# Changes to a minibinder against tRNA (guanine-N(7)-)-methyltransferase

The target was tRNA (guanine-N(7)-)-methyltransferase from Mycoplasma genitalium.

Target sequence: MRLRKVKNALLKINQSPYFYSKDKFAKFTKKQLVLELGCGKGTFLIKEAQKNNNFLFIGIEREPTIVLKAINKINKLDFNLENILLLCTDAKQLDDYFQAESVQKIFINFPDPWPKKRHIQRRLTSPDFLKLFWNLLVKNGLIEFKTDNDKLFEYTLTTLQENSQIFEIIHQITDLNNSEFSFQNSITEYEQRFMELEIPIKKLVIKKII

Starting minibinder: MTREAREYFEEAQRLIREFLAEEPDDLGDPEERGDLRFEIARIARRRGLPKRAAAALFKEADGLTVDQLRRLLAALQ

Predicted starting complex, target first:
């Protein structure tokens, strides 16, 4: 059942004009590059792409069935987006797709927390991932990280402190939607549910220094 | 909070800890996991648990797979 759904999704996403290829990507040489790691069904990605036509937005997702859902959402829009692509890959492989110092911003929204000690290296804010993102970011490029998970937030703060020679935290926000930064947040239906349960969303804005 | 609501809360917490111990390698779709976690919290609210307790179940279930969350919901009925 799952393998059949994956095969069908792969066939459909490869037919889409929104699915990443080197030829499509090469046409965007004049746009600044923004990535969303784990873009899900693409609600946040779409909202950001609408706001910022000067950027190419690429949503990164491991599962072809999720990428297909994002593409289907884009196809149902009442308007055209020309600055959005979906890439089906693991975040570990991003340097196969993007040159060093070519990415303006990386969004990491509600990543998997991987609570077990043996899975810590899977966290998108682990030292190995942070070094990968550092290499891909332009000088003064940003990582914007959102989570509701307290332990992951504390882990991420600790990891950034241990790498303070290459990253600077320029904003640390413990309750985003009740902060002075709430007007900038592209609130999704998913995030509205946190508000209903009175669960604060935490955010870090992190800058590449050096 | 009623006895029934307290028993729901305690059983949900016990099952979450049990399922987290299974150590699966594939979490599944993050958005679907979020939807299932919100369903656990919604049922808790309907049973009379306060928002804080429902939010605690939502947070504690973070890290469960889609399959584990479906099993949890089925067991909690």
């Amino acid at each position: 059942m799952r393998l059949r759904k994956v095969k069908n999704a792969l066939l459909k996403i490869n037919q889409s004009p929104y699915f990443y290829s080197k030829d499509k990507f090469a046409k965007f040489t004049k746009k600044q590059l923004v990535l969303e790691l784990g873009c899900g069904k693409g609600t946040f990605l779409i909202k950001e792409a609408q706001k910022n036509n000067n950027f190419l937005f690429i949503g990164i997702e491991r599962e072809p069935t999720i990428v297909l859902k994002a593409i289907n959402k884009i196809n149902k829009l009442d308007f055209n987006l020309e600055n959005i692509l979906l890439l089906c890959t693991d975040a570990k492989q991003l340097d196969d797709y993007f040159q060093a110092e070519s990415v303006q911003k990386i969004f990491i929204n509600f990543p998997d927390p991987w609570p077990k000690k043996r899975h810590i290296q899977r966290r998108l804010t682990s030292p190995d991932f942070l070094k990968l993102f550092w290499n891909l970011l332009v000088k003064n490029g940003l990582i914007e990280f959102k989570t509701d998970n307290d332990k992951l937030f504390e882990y991420t703060l600790t990891t950034l402190q241990e790498n303070s020679q290459i990253f600077e935290i320029i904003h640390q926000i413990t309750d985003l939607n009740n902060s002075e930064f709430s007007f900038q947040n592209s609130i999704t239906e998913y995030e509205q549910r946190f508000m209903e349960l009175e669960i604060p969303i935490k955010k870090l804005v992190i800058k590449k220094i050096i | 909070m009623t006895r029934e609501a307290r028993e729901y809360f305690e059983e949900a917490q016990r099952l979450i800890r049990e399922f987290l111990a299974e150590e699966p390698d594939d979490l599944g779709d993050p958005e679907e996991r979020g939807d299932l976690r919100f369903e656990i919290a919604r049922i808790a609210r309907r049973r009379g648990l306060p928002k804080r307790a429902a939010a605690a179940l939502f947070k504690e279930a973070d890290g469960l797979t889609v399959d584990q969350l479906r099993r949890l919901l089925a067991a909690l009925q």

All structures, and all judgments of whether a change helped, hurt or left binding alone, came from computation rather than measurement.

## The acidic loop and the middle of helix 2

The first design carried E23Y, in the loop after the binder's first helix, where Glu23 had lain against the target's Arg118 in a salt bridge. It was a far poorer predicted binder than the start, which remained the incumbent. The variant could not be placed reliably on the target, so its contacts were unknown, though losing an acid beside the arginine was a plausible cause.

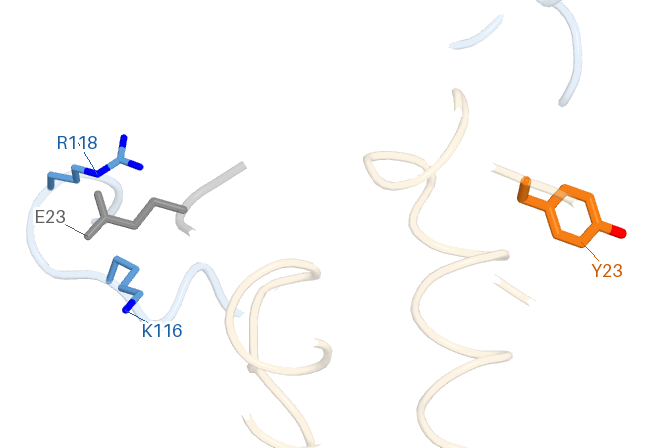
E23Y laid onto the earlier pose, with the old side chain gray, the new one orange and the target's Lys116 and Arg118 blue. Here and below, any dashes link polar atoms that lie close in one sampled model; the description keeps to bonds found in a majority of the models.

F38Y added a hydroxyl to Phe38 of the binder's helix 2, whose ring nestled among the target's Tyr190, Arg193, Phe194 and Leu197. Predicted binding was about the same, and the change was not kept. The tyrosine held on to Arg193 and Leu197 and hydrogen-bonded to the target's Glu196, perhaps offsetting its lost contact with the aromatic residues.

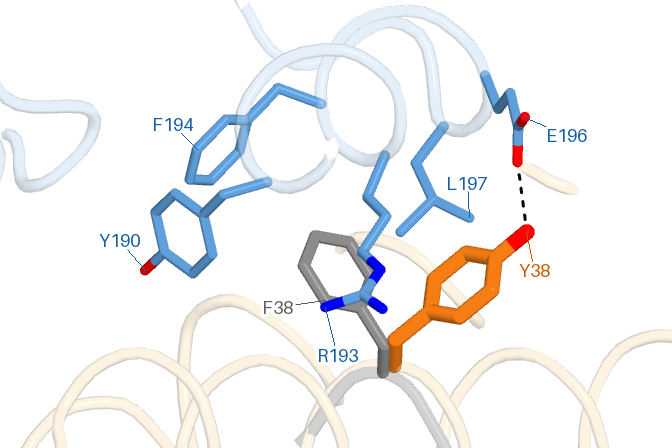
F38Y beside the target's Tyr190, Arg193, Phe194, Glu196 and Leu197.

D25E lengthened the binder's Asp25, a loop residue that only grazed the target's Trp114 and Arg122. The result was a comparable predicted binder, so the incumbent stayed. Glu25 formed a salt bridge with Arg122, but such a pair may gain little when flexible side chains must give up water and mobility.

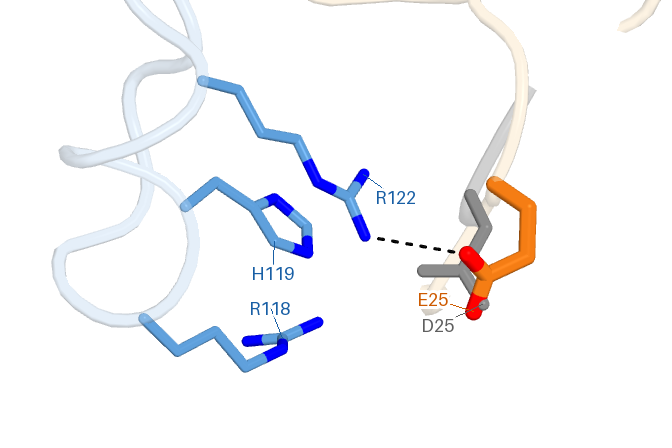
D25E near the target's Arg118, His119 and Arg122.

D26K reversed the charge of the binder's Asp26, which paired with the target's Arg2 while lying near its Glu63. This design was neither a better nor a poorer predicted binder and was set aside. Lys26 sat close to the like-charged Arg2, suggesting that this site of mixed charge had no strong preference for either sign.

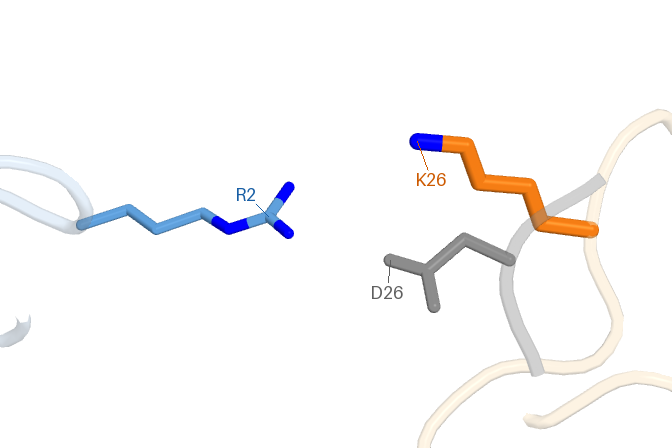
D26K with the target's Arg2.

E23D shortened the binder acid that leaned on the target's Arg118 and paired with its charge. It gave a better predicted binder, which became the incumbent. Asp23 bridged to the target's Lys116 as well as Arg118, so the shorter side chain probably held its carboxylate where both could share it.

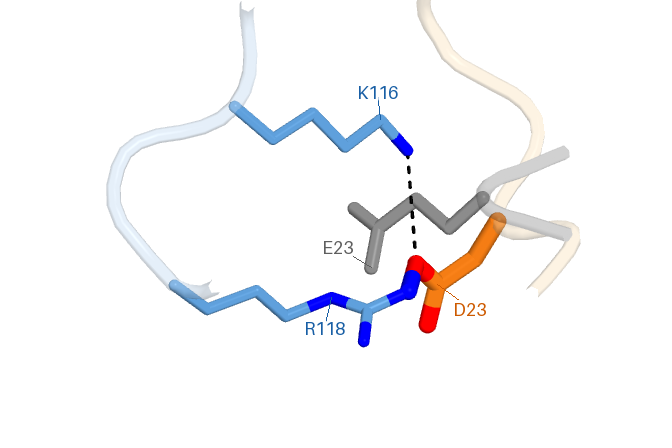
E23D with the target's Lys116 and Arg118.

## Helices 2 and 3 and their flanking loops

On that background, F38E put an acid in place of the binder ring seated against the target's Tyr190, Arg193, Phe194 and Leu197. A far poorer predicted binder resulted, and Phe38 stayed. Glu38 retained only Arg193, now in a salt bridge, and approached the target's negative Glu196. The binder's Arg37 gained a hydrogen bond to Tyr190, but polar contacts apparently could not replace the buried nonpolar surface.

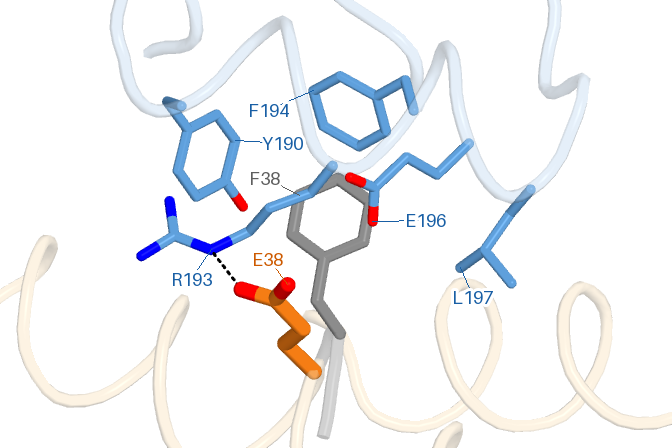
F38E among the target's Tyr190, Arg193, Phe194, Glu196 and Leu197.

R33P/F58Y altered two binder helices. Arg33 in helix 2 had paired with the target's Asp112, and Phe58 in helix 3 had rested on the target's Phe194 and Ile199. The pair made a poorer predicted binder and was dropped. In a shifted pose, Pro33 had no lasting contact, Tyr58 kept the same partners, and the binder's Pro30 met the target's Arg2. Proline removed a salt bridge and may have strained the helix, but neither change was tested alone.

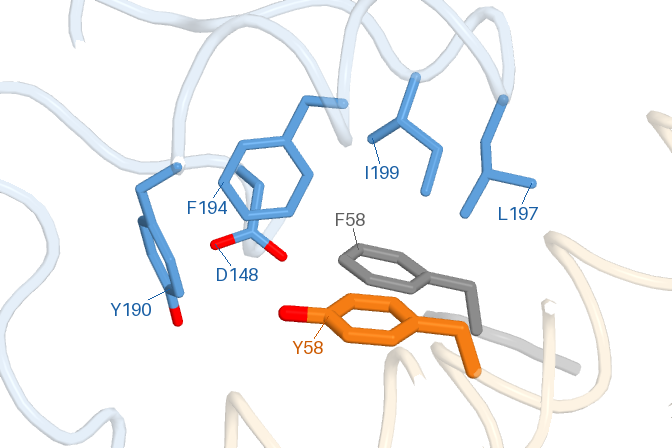
F58Y with the target's Asp148, Tyr190, Phe194, Leu197 and Ile199.

D29E extended the binder's Asp29, which sat just before helix 2 and paired with the target's Lys69. Predicted binding hardly moved, and the incumbent stood. Glu29 turned to the target's Arg2 and pressed against its Glu63, while the binder's Pro24 gained a backbone hydrogen bond to the target's Arg118. Repulsion from Glu63 may have cancelled any gain.

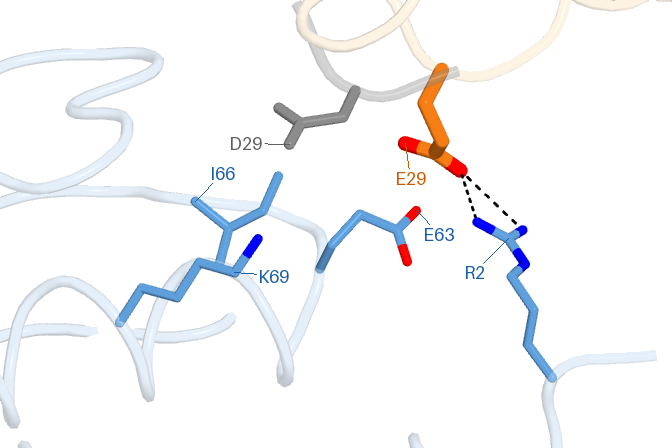
D29E near the target's Arg2, Glu63, Ile66 and Lys69.

E22Q/F38E neutralized the binder's Glu22, a helix 1 residue without a stable target partner, and again took Phe38 from its seat around the target's Phe194. This was a far poorer predicted binder and was discarded. No trustworthy pose emerged. F38E alone had done great harm and probably sufficed here, leaving the effect of E22Q unknown.

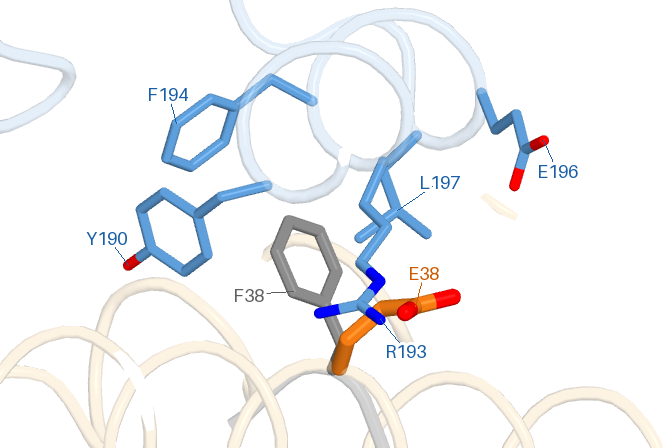
F38E from E22Q/F38E, with the target's Tyr190, Arg193, Phe194, Glu196 and Leu197.

G63A added a methyl group in the binder loop after helix 3, where Gly63 only brushed the target's Pro113 and Pro115. The design took over as incumbent, being a better predicted binder. Ala63 settled against Pro115, and the binder's Pro24 gained a backbone hydrogen bond to the target's Arg118. Covering a little of the nonpolar proline ring was a reasonable explanation.

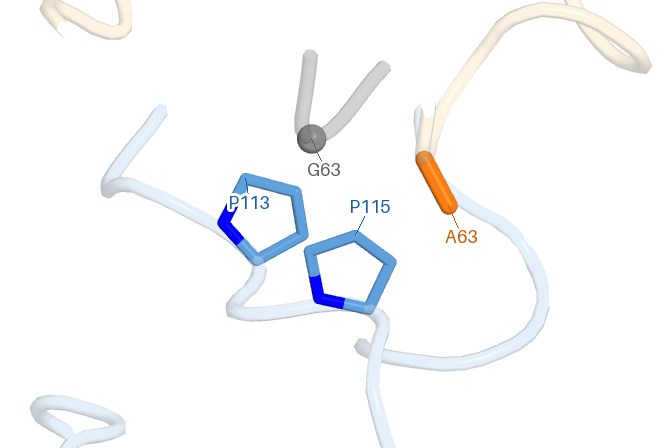
G63A beside the target's Pro113 and Pro115.

## The start of helix 2 and the lysine on helix 3

P30H/A63G replaced the binder's Pro30, which touched the target's Asp112 from the start of helix 2, and removed the methyl group lying on the target's Pro115. Together they produced a better predicted binder, and both were carried forward. His30 lay against the target's Pro111 and Asp112 and hydrogen-bonded to the backbone of its Phe110. Gly63 made only glancing contact, and the binder's Pro24 lost a backbone hydrogen bond to the target's Lys116. Since this design differed from the earlier E23D incumbent only by His30, the advance over that design belonged to histidine, probably through a fuller fit against the target loop.

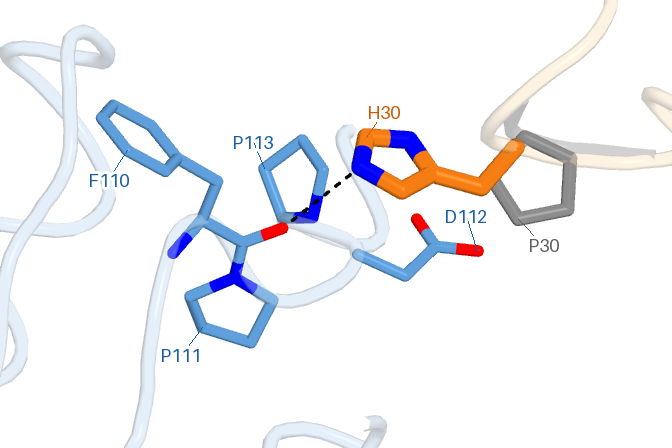
P30H with the target's Phe110, Pro111, Asp112 and Pro113.

H30K exchanged that histidine, with its contacts from the target's Phe110 to Asp112, for lysine. The design was a poorer predicted binder, so His30 remained. Lys30 reached instead to the backbone of the target's Gly38 and Asn109. The binder's acidic loop also changed partners: Asp25 lost its hydrogen bond to the target's His119, and Leu27 moved from the target's Pro115 to its Asp112 and Trp114. The long, charged side chain may have found its new bonds at the loop's expense.

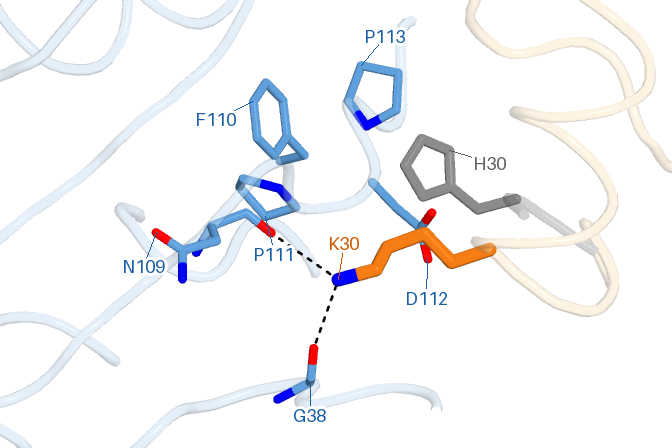
H30K with the target's Gly38 and Asn109 through Pro113.

K51M removed the charge from Lys51 on the binder's helix 3, which lay along the target's Glu198 in a salt bridge. Methionine made for a poorer predicted binder and was not retained. It touched the target's Glu196, Leu197 and Glu198, while the binder's His30 lost its hold on the target's Phe110 and Pro111. Broader local packing seemingly did not repay the lost charge pair and those distant contacts.

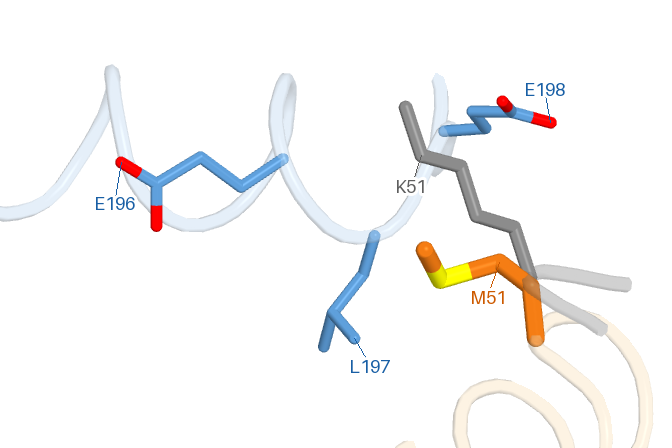
K51M beside the target's Glu196, Leu197 and Glu198.

H30L put a nonpolar side chain where the binder's histidine had engaged the target's Phe110, Pro111 and Asp112. It was about as good a predicted binder as the incumbent, which was kept. Leu30 contacted only Asp112, suggesting that the backbone hydrogen bond was dispensable. The contacts did not explain why leucine matched histidine when proline, also against Asp112, had not.

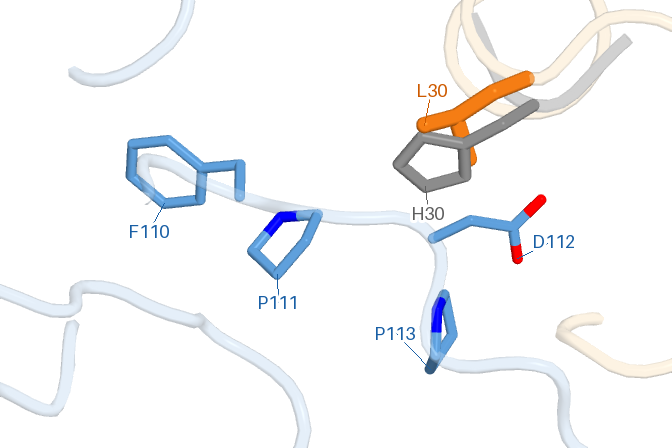
H30L with the target's Phe110, Pro111, Asp112 and Pro113.

## The target's basic loop and aromatic patch

D23E restored the longer acid where the binder's Asp23 paired with the target's Lys116 and Arg118. The reversal yielded a poorer predicted binder and was rejected. Glu23 kept Arg118 but lost Lys116, the pose moved, and the binder's Asp25 and His30 lost their hydrogen bonds. This supported the inference that length mattered here as well as charge.

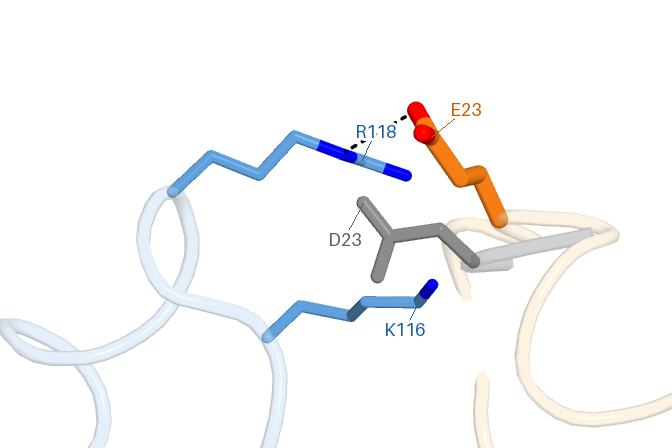
D23E with the old binder laid onto the new pose, beside the target's Lys116 and Arg118.

F38Q substituted a neutral amide for the binder ring that contacted the target's Tyr190, Arg193, Phe194 and Leu197. The incumbent held, as this was a far poorer predicted binder. Gln38 hydrogen-bonded to the target's Arg193 and Glu196 but left the nonpolar residues. The binder shifted, and its acidic loop lost contacts with the target's Pro115, Lys116 and His119. Since both glutamine and glutamate fared so badly, the missing ring was a likelier cause than charge alone.

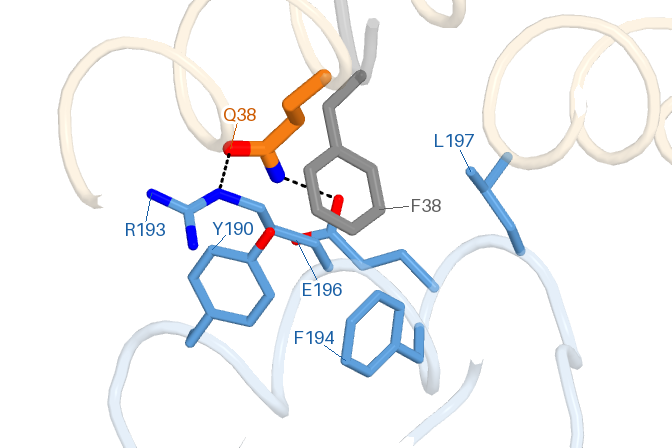
F38Q among the target's Tyr190, Arg193, Phe194, Glu196 and Leu197.

## The whole interface

The best design was the one made by P30H/A63G, differing from the start only by E23D/P30H. It was a far better predicted binder than the start, with a confidently modelled interface.

Final sequence: MTREAREYFEEAQRLIREFLAEDPDDLGDHEERGDLRFEIARIARRRGLPKRAAAALFKEADGLTVDQLRRLLAALQ

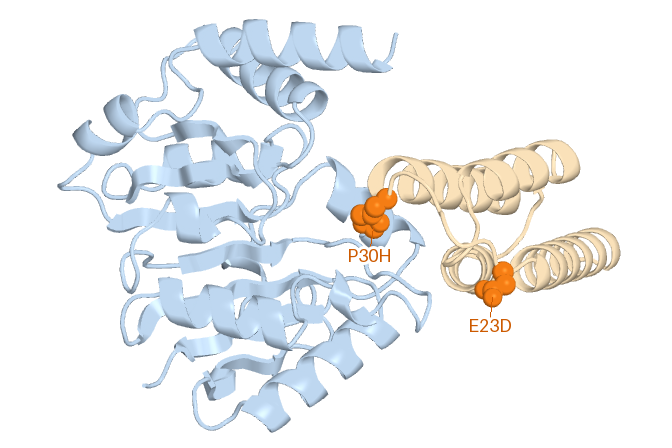
The final complex, with the target pale blue, the binder pale orange and the side chains changed by E23D/P30H as orange spheres.

The predictions favored an aromatic ring at binder position 38, phenylalanine or tyrosine, against the target helix bearing Arg193 and Leu197. The binder's Ala41, Ala55 and Phe58 extended that nonpolar contact, though none was tested alone. At binder position 23 they favored a short acid facing the target's Lys116 and Arg118, at position 30 histidine or leucine against its Asp112, and at position 51 a lysine paired with its Glu198. Alanine at binder position 63 helped but was never combined with His30.

The changes tried at binder positions 25, 26 and 29 made little predicted difference. The predictions argued most strongly against glutamate or glutamine at 38 and tyrosine at 23, and also against glutamate at 23, lysine at 30, methionine at 51 and the R33P/F58Y pair.